The surface that this binder covers is built from short strands, a glycine-rich loop beside a phenylalanine, and a helical turn near the end of the chain. It belongs to the PRC barrel domain of ribosome maturation factor RimM from Mesorhizobium japonicum. The binder is an 88-residue miniprotein with two helices joined by a long loop. All structures here are models, and the effects on binding are estimates that no experiment has tested.

Target sequence: EDEFYHADLVGLEVRDDTGTALGKVVAVHNFGGGDILDVTLAGRKGVLIPFTQAAVPDVSVAEGFVRVDPVAAG

Starting binder: SAETEAELRRLERRFRRLQRKYRVLKKIIRKYRAFIAGEEYYDEDDDTEPQTSLEEAEEILEIAEKGLERIARRLERLERLIEEVKRR

Co-folded model of the target and the binder:
């Protein structure tokens, strides 16, 4: 139900909560314990984002993007 | 036989792919454990810091640790299968 074909996610634009393009999905790591997105963000490579509803609230393969939540203040 | 050798090559490729995933997970786990603990982390191949909240870092660590356990079991099973095929 929440499954996405991993090949469909690679190459999608990464956007923040305002719709600003921040980077792209480079890979999806499926290790059996859940999925982790490997993205570029503002030119930085190797940024990992857990593929959860909280961290990635929106995915639109048809429109070519994922929306990531800004890092919550810790 | 040619069929047995082809099967063995397929299994060995799968084993190597899983080993690479295992190594990636170990690096992720080390990096995120250090980050959560507030400790310095160094890796010649990866000098980036996590760019995430502690909550997200803990989620990544949990996913990676579960994945490591599952991949370790799959590697054990695949290793046994490879040895079985070699005996034929």
């Amino acid at each position: 139900e929440d499954e996405f074909y991993h090949a469909d996610l690679v190459g999608l634009e990464v956007r923040d909560d305002t719709g600003t393009a921040l980077g792209k999905v480079v890979a999806v790591h499926n290790f059996g314990g859940g999925d982790i997105l490997d993205v570029t963000l503002a030119g930085r490579k190797g940024v990992l984002i857990p593929f959860t509803q909280a961290a990635v609230p929106d995915v639109s393969v048809a429109e070519g993007f994922v929306r990531v939540d800004p890092v919550a203040a810790g | 036989s040619a069929e047995t050798e082809a099967e063995l090559r397929r299994l060995e490729r799968r084993f190597r792919r899983l080993q690479r995933k295992y190594r990636v997970l170990k690096k992720i786990i080390r990096k995120y454990r250090a980050f959560i603990a507030g400790e310095e982390y160094y890796d010649e191949d990866d000098d980036t810091e996590p760019q995430t909240s502690l909550e997200e870092a803990e989620e990544i660590l949990e996913i990676a640790e579960k994945g490591l356990e599952r991949i370790a079991r799959r590697l054990e099973r695949l290793e046994r299968l490879i040895e079985e095929v070699k005996r034929r």

At the outset, the binder's K21, V24 and L25 in the first helix and I71 in the second gather around target F31. Binder I28, Y32 and I60 rest against target L48, while E56, E59 and I60 meet target P50. Binder I63 lies on target G34 and I36, and R70 forms a hydrogen bond to the backbone of target G32. Every mutation is in the binder, and each mutant is made from and compared with the reference, the best design so far.

In this binder, L25M+E59N is predicted to reduce binding. The original leucine touches target F31, and the glutamate touches target P50. The mutant, with a more flexible methionine and a shorter, neutral asparagine, cannot be placed reliably on the target, so its contacts offer no explanation.

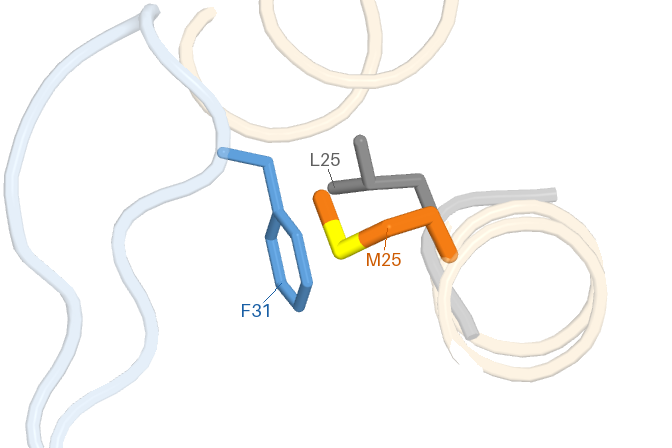
L25M beside target F31, with the old side chain in gray, the new one in orange and the target in blue. Only one of the repeated predictions is pictured each time, with dashes for its possible hydrogen bonds; some don't hold up in repeat predictions, and the text doesn't count them.

Following I63H+G67Q, modeled binding is reduced. Histidine replaces the aliphatic group lying on target G34 and I36, and glutamine adds a side chain where the second helix skims target F31, G32 and G33. No dependable arrangement emerges. Polar bulk may fit poorly so close to the loop backbone.

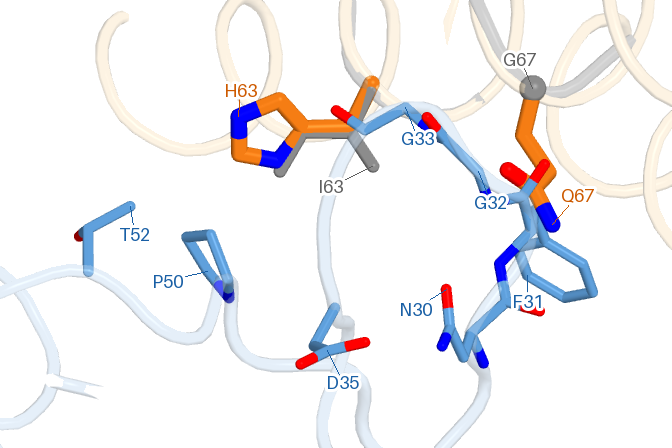
I63H+G67Q laid onto the reference pose, near target F31, G32, G33 and D35.

With T52I+I63K, predicted binding goes down. Binder T52 has no steady contact to lose, whereas lysine puts a charge in place of the isoleucine against target G34 and I36. That makes position 63 the likelier cause, although the mutant's placement is uncertain.

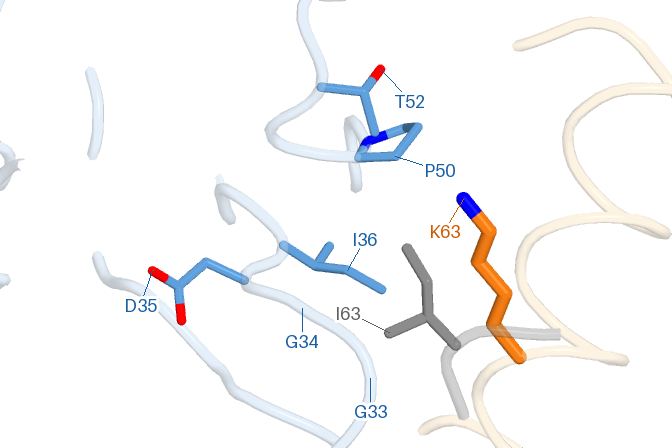
I63K near target G33, G34, D35, I36 and P50.

V24T+L25A+Q51T greatly boosts predicted binding. Binder T24 and A25 both keep contact with target F31, and T51 settles against target R44, which the glutamine only grazes. Elsewhere, binder K21 gains a hydrogen bond to the backbone of target N30, and K66 reaches target G33. The smaller alanine may let the helix seat better around the aromatic ring, but its share of the gain is not isolated. This mutant becomes the reference.

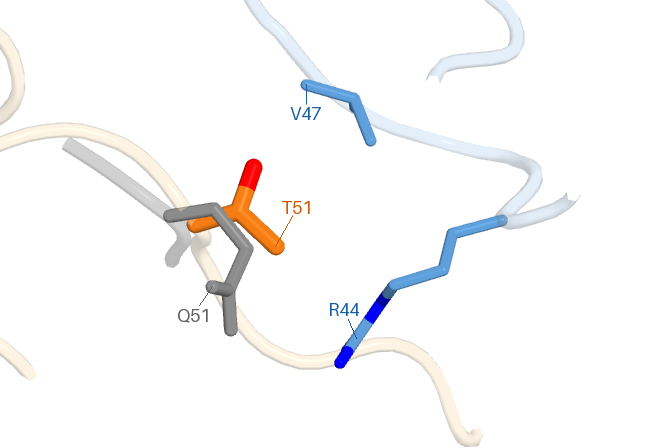
Q51T beside target R44 and V47.

Following I60E+I63R, computed binding is sharply reduced. In the reference, the two isoleucines together cover target G34, I36, L48 and P50. Neither charged replacement holds a steady contact, and the binder adopts a different pose. The likely reason is that a nonpolar patch cannot repay the cost of stripping water from charged groups.

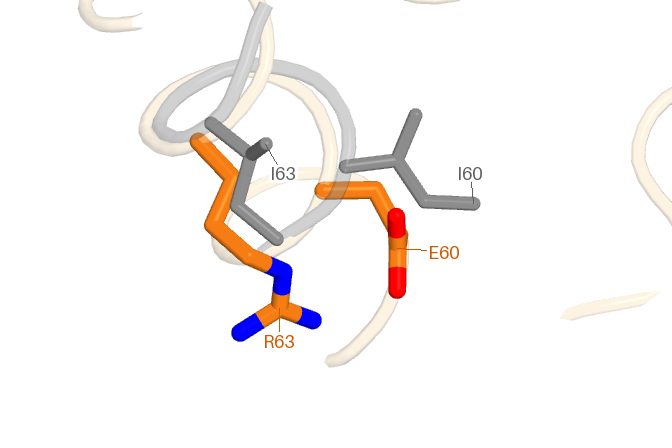
I60E+I63R, with the old binder laid onto the new pose and no target residue close enough to be drawn.

With S53P+E56T, predicted binding goes up. Proline rests on target V71 and A72, where serine has no lasting contact, and threonine preserves the contact with target P50. Binder T51 gains a hydrogen bond to target R44, although K21 leaves target F31. Proline may both stiffen the binder's loop and offer a nonpolar face to the target's helical turn. Both mutations pass into the reference.

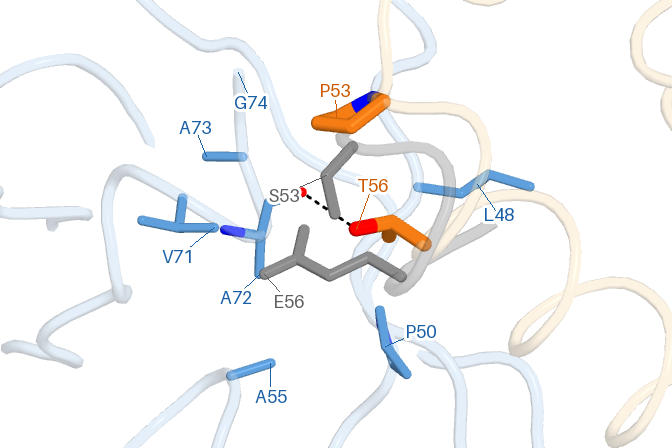
S53P+E56T near target P50, V71, A72 and A73.

In this binder, T24Y+P53M is expected to reduce binding severely. Tyrosine keeps the contact with target F31 and adds packing and a hydrogen bond at target H29. Methionine retains target V71 but loses A72, and the hydrogen bond from binder T51 to target R44 disappears. The losses in the loop may outweigh the new contacts, or the large ring may itself be costly.

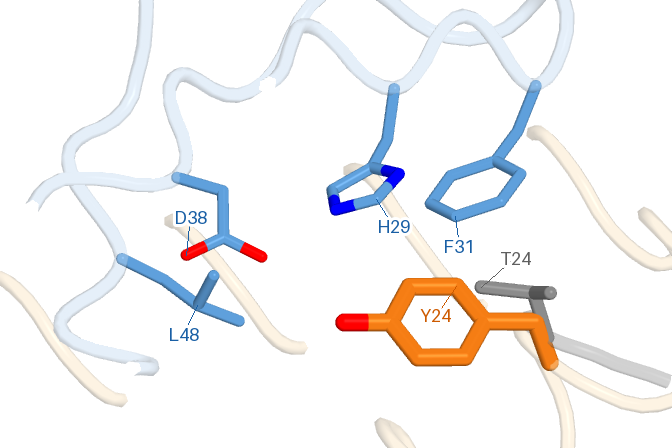
T24Y among target H29, F31, D38 and L48.

Following A25P+K66H, modeled binding is weaker. Position 25 still touches target F31, position 66 still touches target G33, and binder T24 now reaches target H29, so the contacts do not explain the decline. Proline lacks the backbone NH needed for helical hydrogen bonding and may strain the first helix.

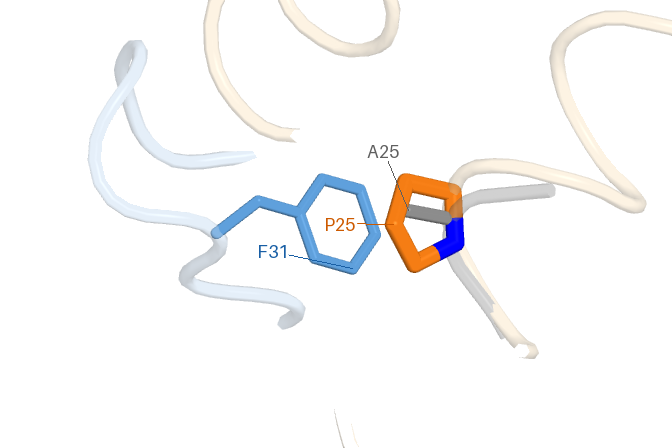
A25P beside target F31.

With K21E+I28T+A64L, predicted binding goes down steeply. Glutamate touches target F31 but lacks the lysine's hydrogen bond to the backbone of target N30. Where isoleucine spans target H29, F31 and L48, threonine only brushes L48. The new leucine packs against target F31 and I36, and binder I60 and I63 extend their contacts, but this added packing apparently does not make up for what is lost.

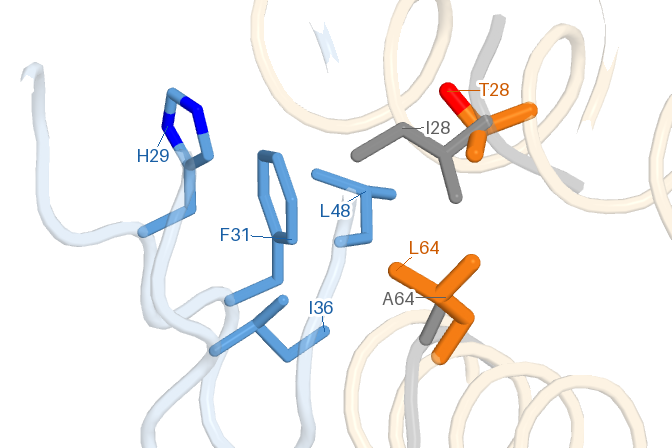
I28T+A64L among target H29, F31, I36 and L48.

T52Y+E59N reduces computed binding. Tyrosine lies against target V47 and A73, whereas threonine only grazes target L48, A72 and A73. Asparagine keeps the contact with target P50. The contacts give no clear cause, and either the bulk at 52 or the loss of length and charge at 59 could be responsible.

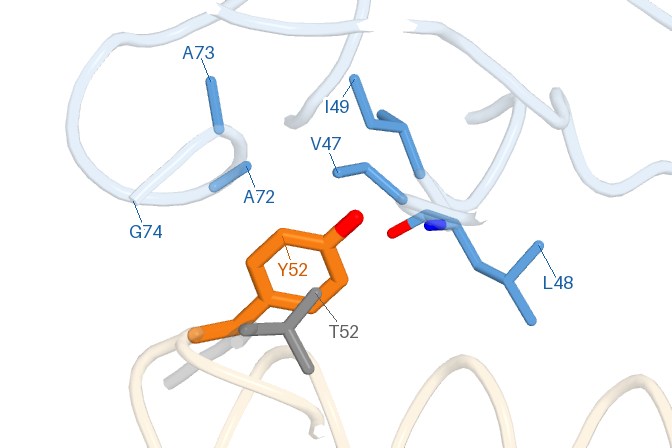
T52Y near target V47, L48, A72 and A73.

Following E59D+A64L+K66I, predicted binding is reduced. The shorter aspartate scarcely reaches target P50, while isoleucine keeps the contact with target G33. Leucine again meets target F31 and I36, and binder I60 again spreads onto target I36 and I49. Both mutants carrying A64L thus add contacts yet fare worse, which suggests, without proving, that alanine suits this space.

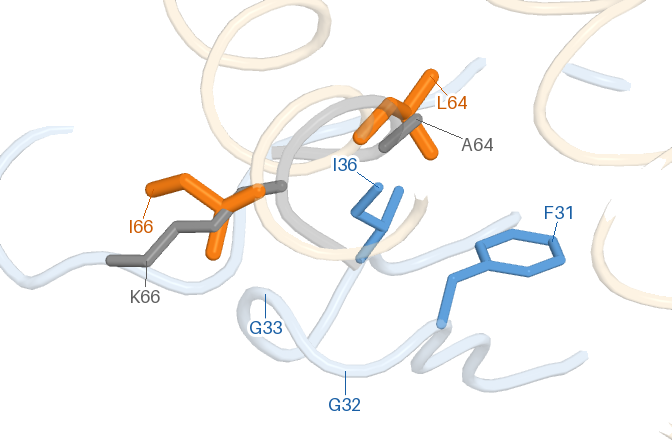
A64L+K66I near target F31, G32, G33 and I36.

With I60Y+G67M+I71M, expected binding falls a long way. In the reference, I60 sits on target L48 and P50, G67 passes close to the target's glycine-rich loop, and I71 touches target F31. The mutant has no trustworthy pose. Larger side chains at 60 and 67 could hold the second helix away from the surface.

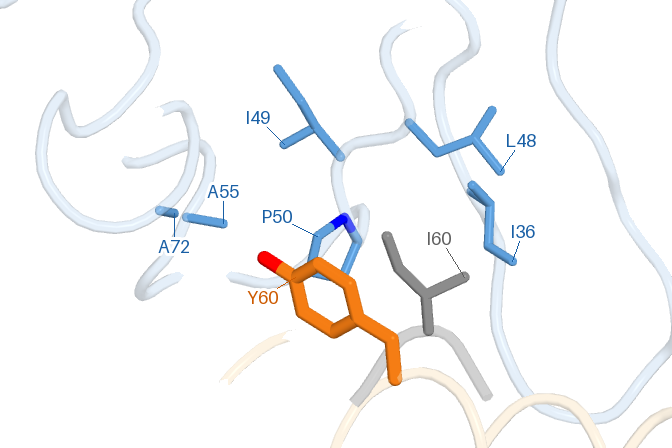
I60Y laid onto the reference pose, near target I36, L48, I49 and P50.

In this binder, P53S+I60M greatly reduces predicted binding. Methionine adds target I36 and I49 to the isoleucine's contacts, and binder T51 gains a hydrogen bond between its backbone and that of target G74. However, serine trades the proline's packing on target V71 and A72 for a faint touch on V71, and binder Y32 loses target L48. The result is consistent with a useful role for P53, although methionine may contribute to the loss.

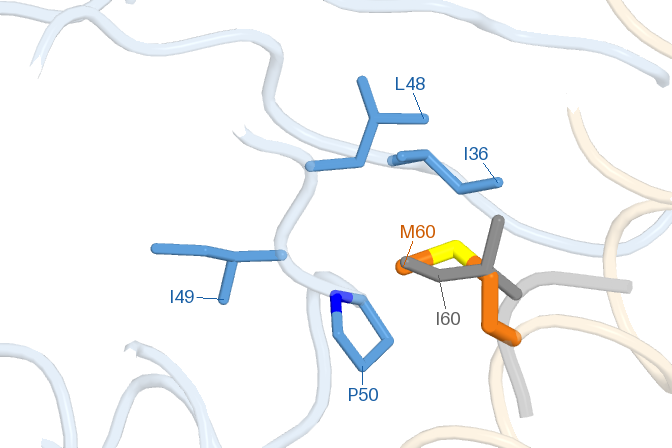
I60M among target I36, L48, I49 and P50.

Following A25L+I63K, modeled binding is much weaker. Leucine restores the original bulk beside target F31, and lysine replaces the isoleucine covering target G34, I36 and P50. As with the earlier I63K mutant, no reliable complex emerges, which fits the idea that this patch accepts charge poorly.

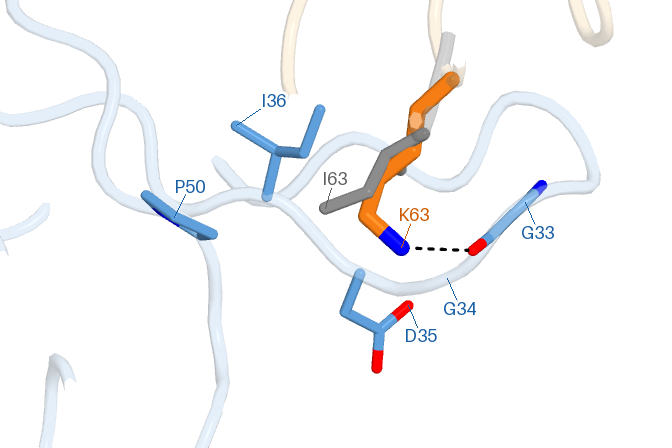
I63K beside target G33, G34, D35, I36 and P50.

With T24I+T56L+E59W, predicted binding drops sharply. Isoleucine touches target H29 as well as F31. The other two positions both leave target P50, with leucine moving to target A72 and tryptophan to the target's own T52. Binder R70 also loses its hydrogen bond to target G32. The larger side chains may be unable to keep the close fit around target P50.

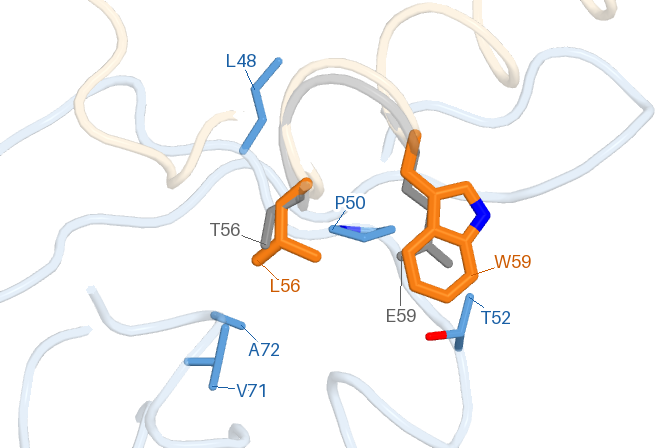
T56L+E59W near target P50, T52, V71 and A72.

A25M+T51E+I63N+R70L strongly reduces computed binding. These mutations enlarge the residue beside target F31, replace the threonine bonded to target R44, put a polar amide where isoleucine meets target I36, and remove the side chain that donates a hydrogen bond to target G32. The mutant cannot be positioned with confidence, and the loss cannot be divided among them.

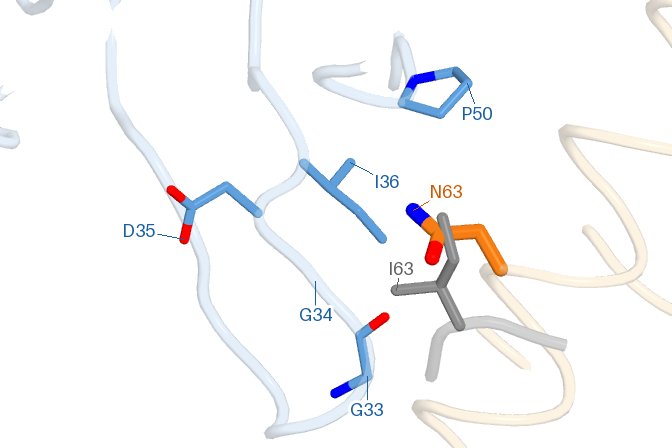
I63N near target G33, G34, D35, I36 and P50.

Following E40P+T52V+R70N+I71L, predicted binding is enhanced. Asparagine still lies against target G32, but its hydrogen bond goes to the backbone of target F31 instead of G32. Leucine keeps the contact with target F31, valine lightly touches target V47, L48, I49, A72 and A73, and position 40 has no steady contact before or after. Binder K21 regains target F31, and I60 extends to target I36 and I49. A short amide may bond to the loop at less cost in flexibility than arginine, but no single mutation can be credited. All four enter the reference.

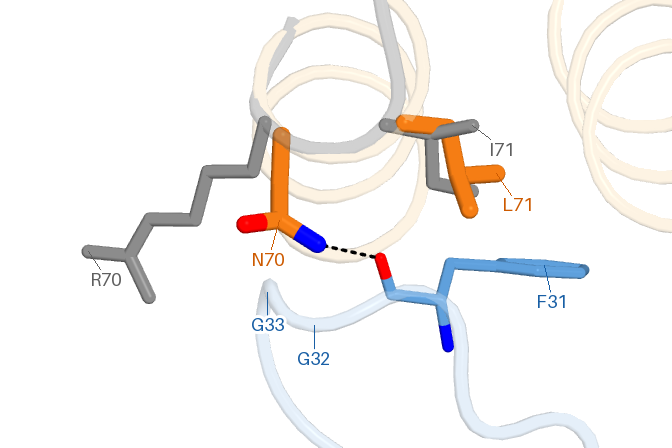
R70N+I71L beside target F31, G32 and G33.

With I60M+G67S+L71I, modeled binding goes down markedly. The reference I60 covers target I36, L48, I49 and P50, while G67 and L71 face the loop bearing target F31. The mutant's pose is unresolved. Since earlier references accommodate I71, suspicion falls more on the flexible methionine or the added side chain at 67.

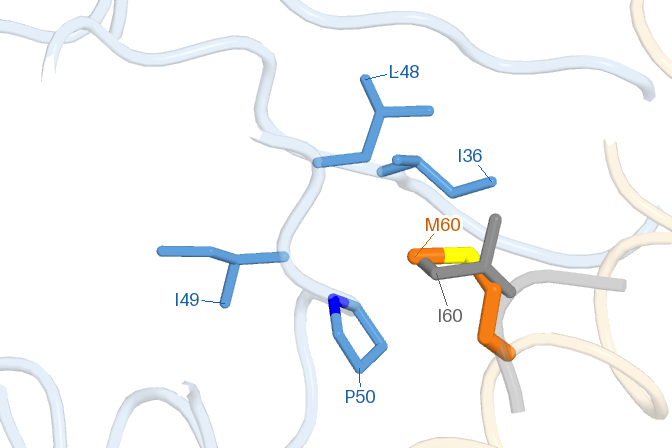
I60M beside target I36, L48, I49 and P50.

In this binder, K21R+I28M+I60M+N70G is predicted to reduce binding greatly. The reference K21 forms a salt bridge with target E3 and bonds to the backbone of target N30, both isoleucines touch target L48, and N70 bonds to the backbone of target F31. Arginine keeps the charge, but glycine removes the amide and the methionines give up the branched shape. No credible pose remains to show which change matters most.

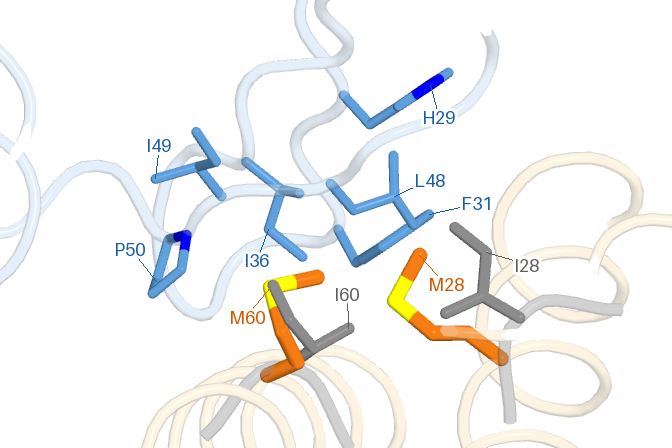
I28M+I60M among target H29, F31, I36, L48, I49 and P50.

The best design overall carries V24T+L25A+E40P+Q51T+T52V+S53P+E56T+R70N+I71L. It is predicted to bind far better than the starting binder, and its interface is modeled with confidence.

Final binder: SAETEAELRRLERRFRRLQRKYRTAKKIIRKYRAFIAGEPYYDEDDDTEPTVPLETAEEILEIAEKGLENLARRLERLERLIEEVKRR

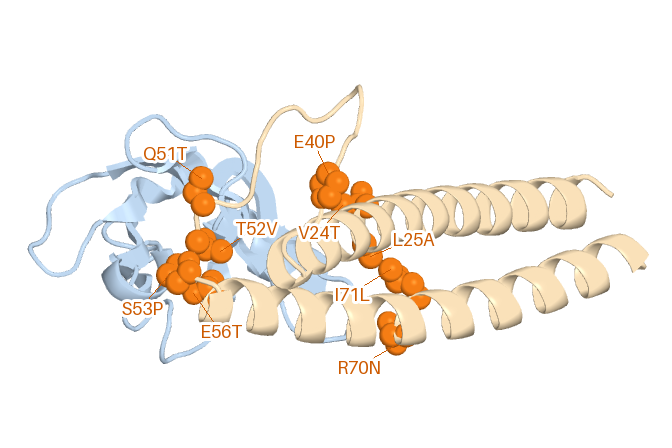
The final complex, with the target in pale blue, the binder in pale orange and side chains that differ from the start as orange spheres.

Against this target, the predictions favor a core of branched, nonpolar side chains. Binder I28, I60 and I63, supported by Y32, cover the patch formed by target F31, I36, L48 and P50. Around the ring of target F31, the favored combination is compact T24 and A25 with aliphatic L71, while A64 and G67 keep the nearby face of the second helix low. At the other end, binder P53 meets target A72 and G74, and T56 and E59 rest on target P50.

Polar groups are favored at the rim, where they have specific partners: binder K21 with target E3 and the N30 backbone, T51 with target R44, T56 with the backbone of target A72, and N70 with the backbone of target F31.

The predictions disfavor charged or polar residues at binder positions 60 and 63, methionine at 60, added bulk at 25, 64 or 67, proline within the first helix, and replacement of P53 or E59. Because every mutant combines several mutations, these preferences are inferred from groups. Larger side chains often add contacts while modeled binding falls, so a close fit with compact residues appears to serve this surface best.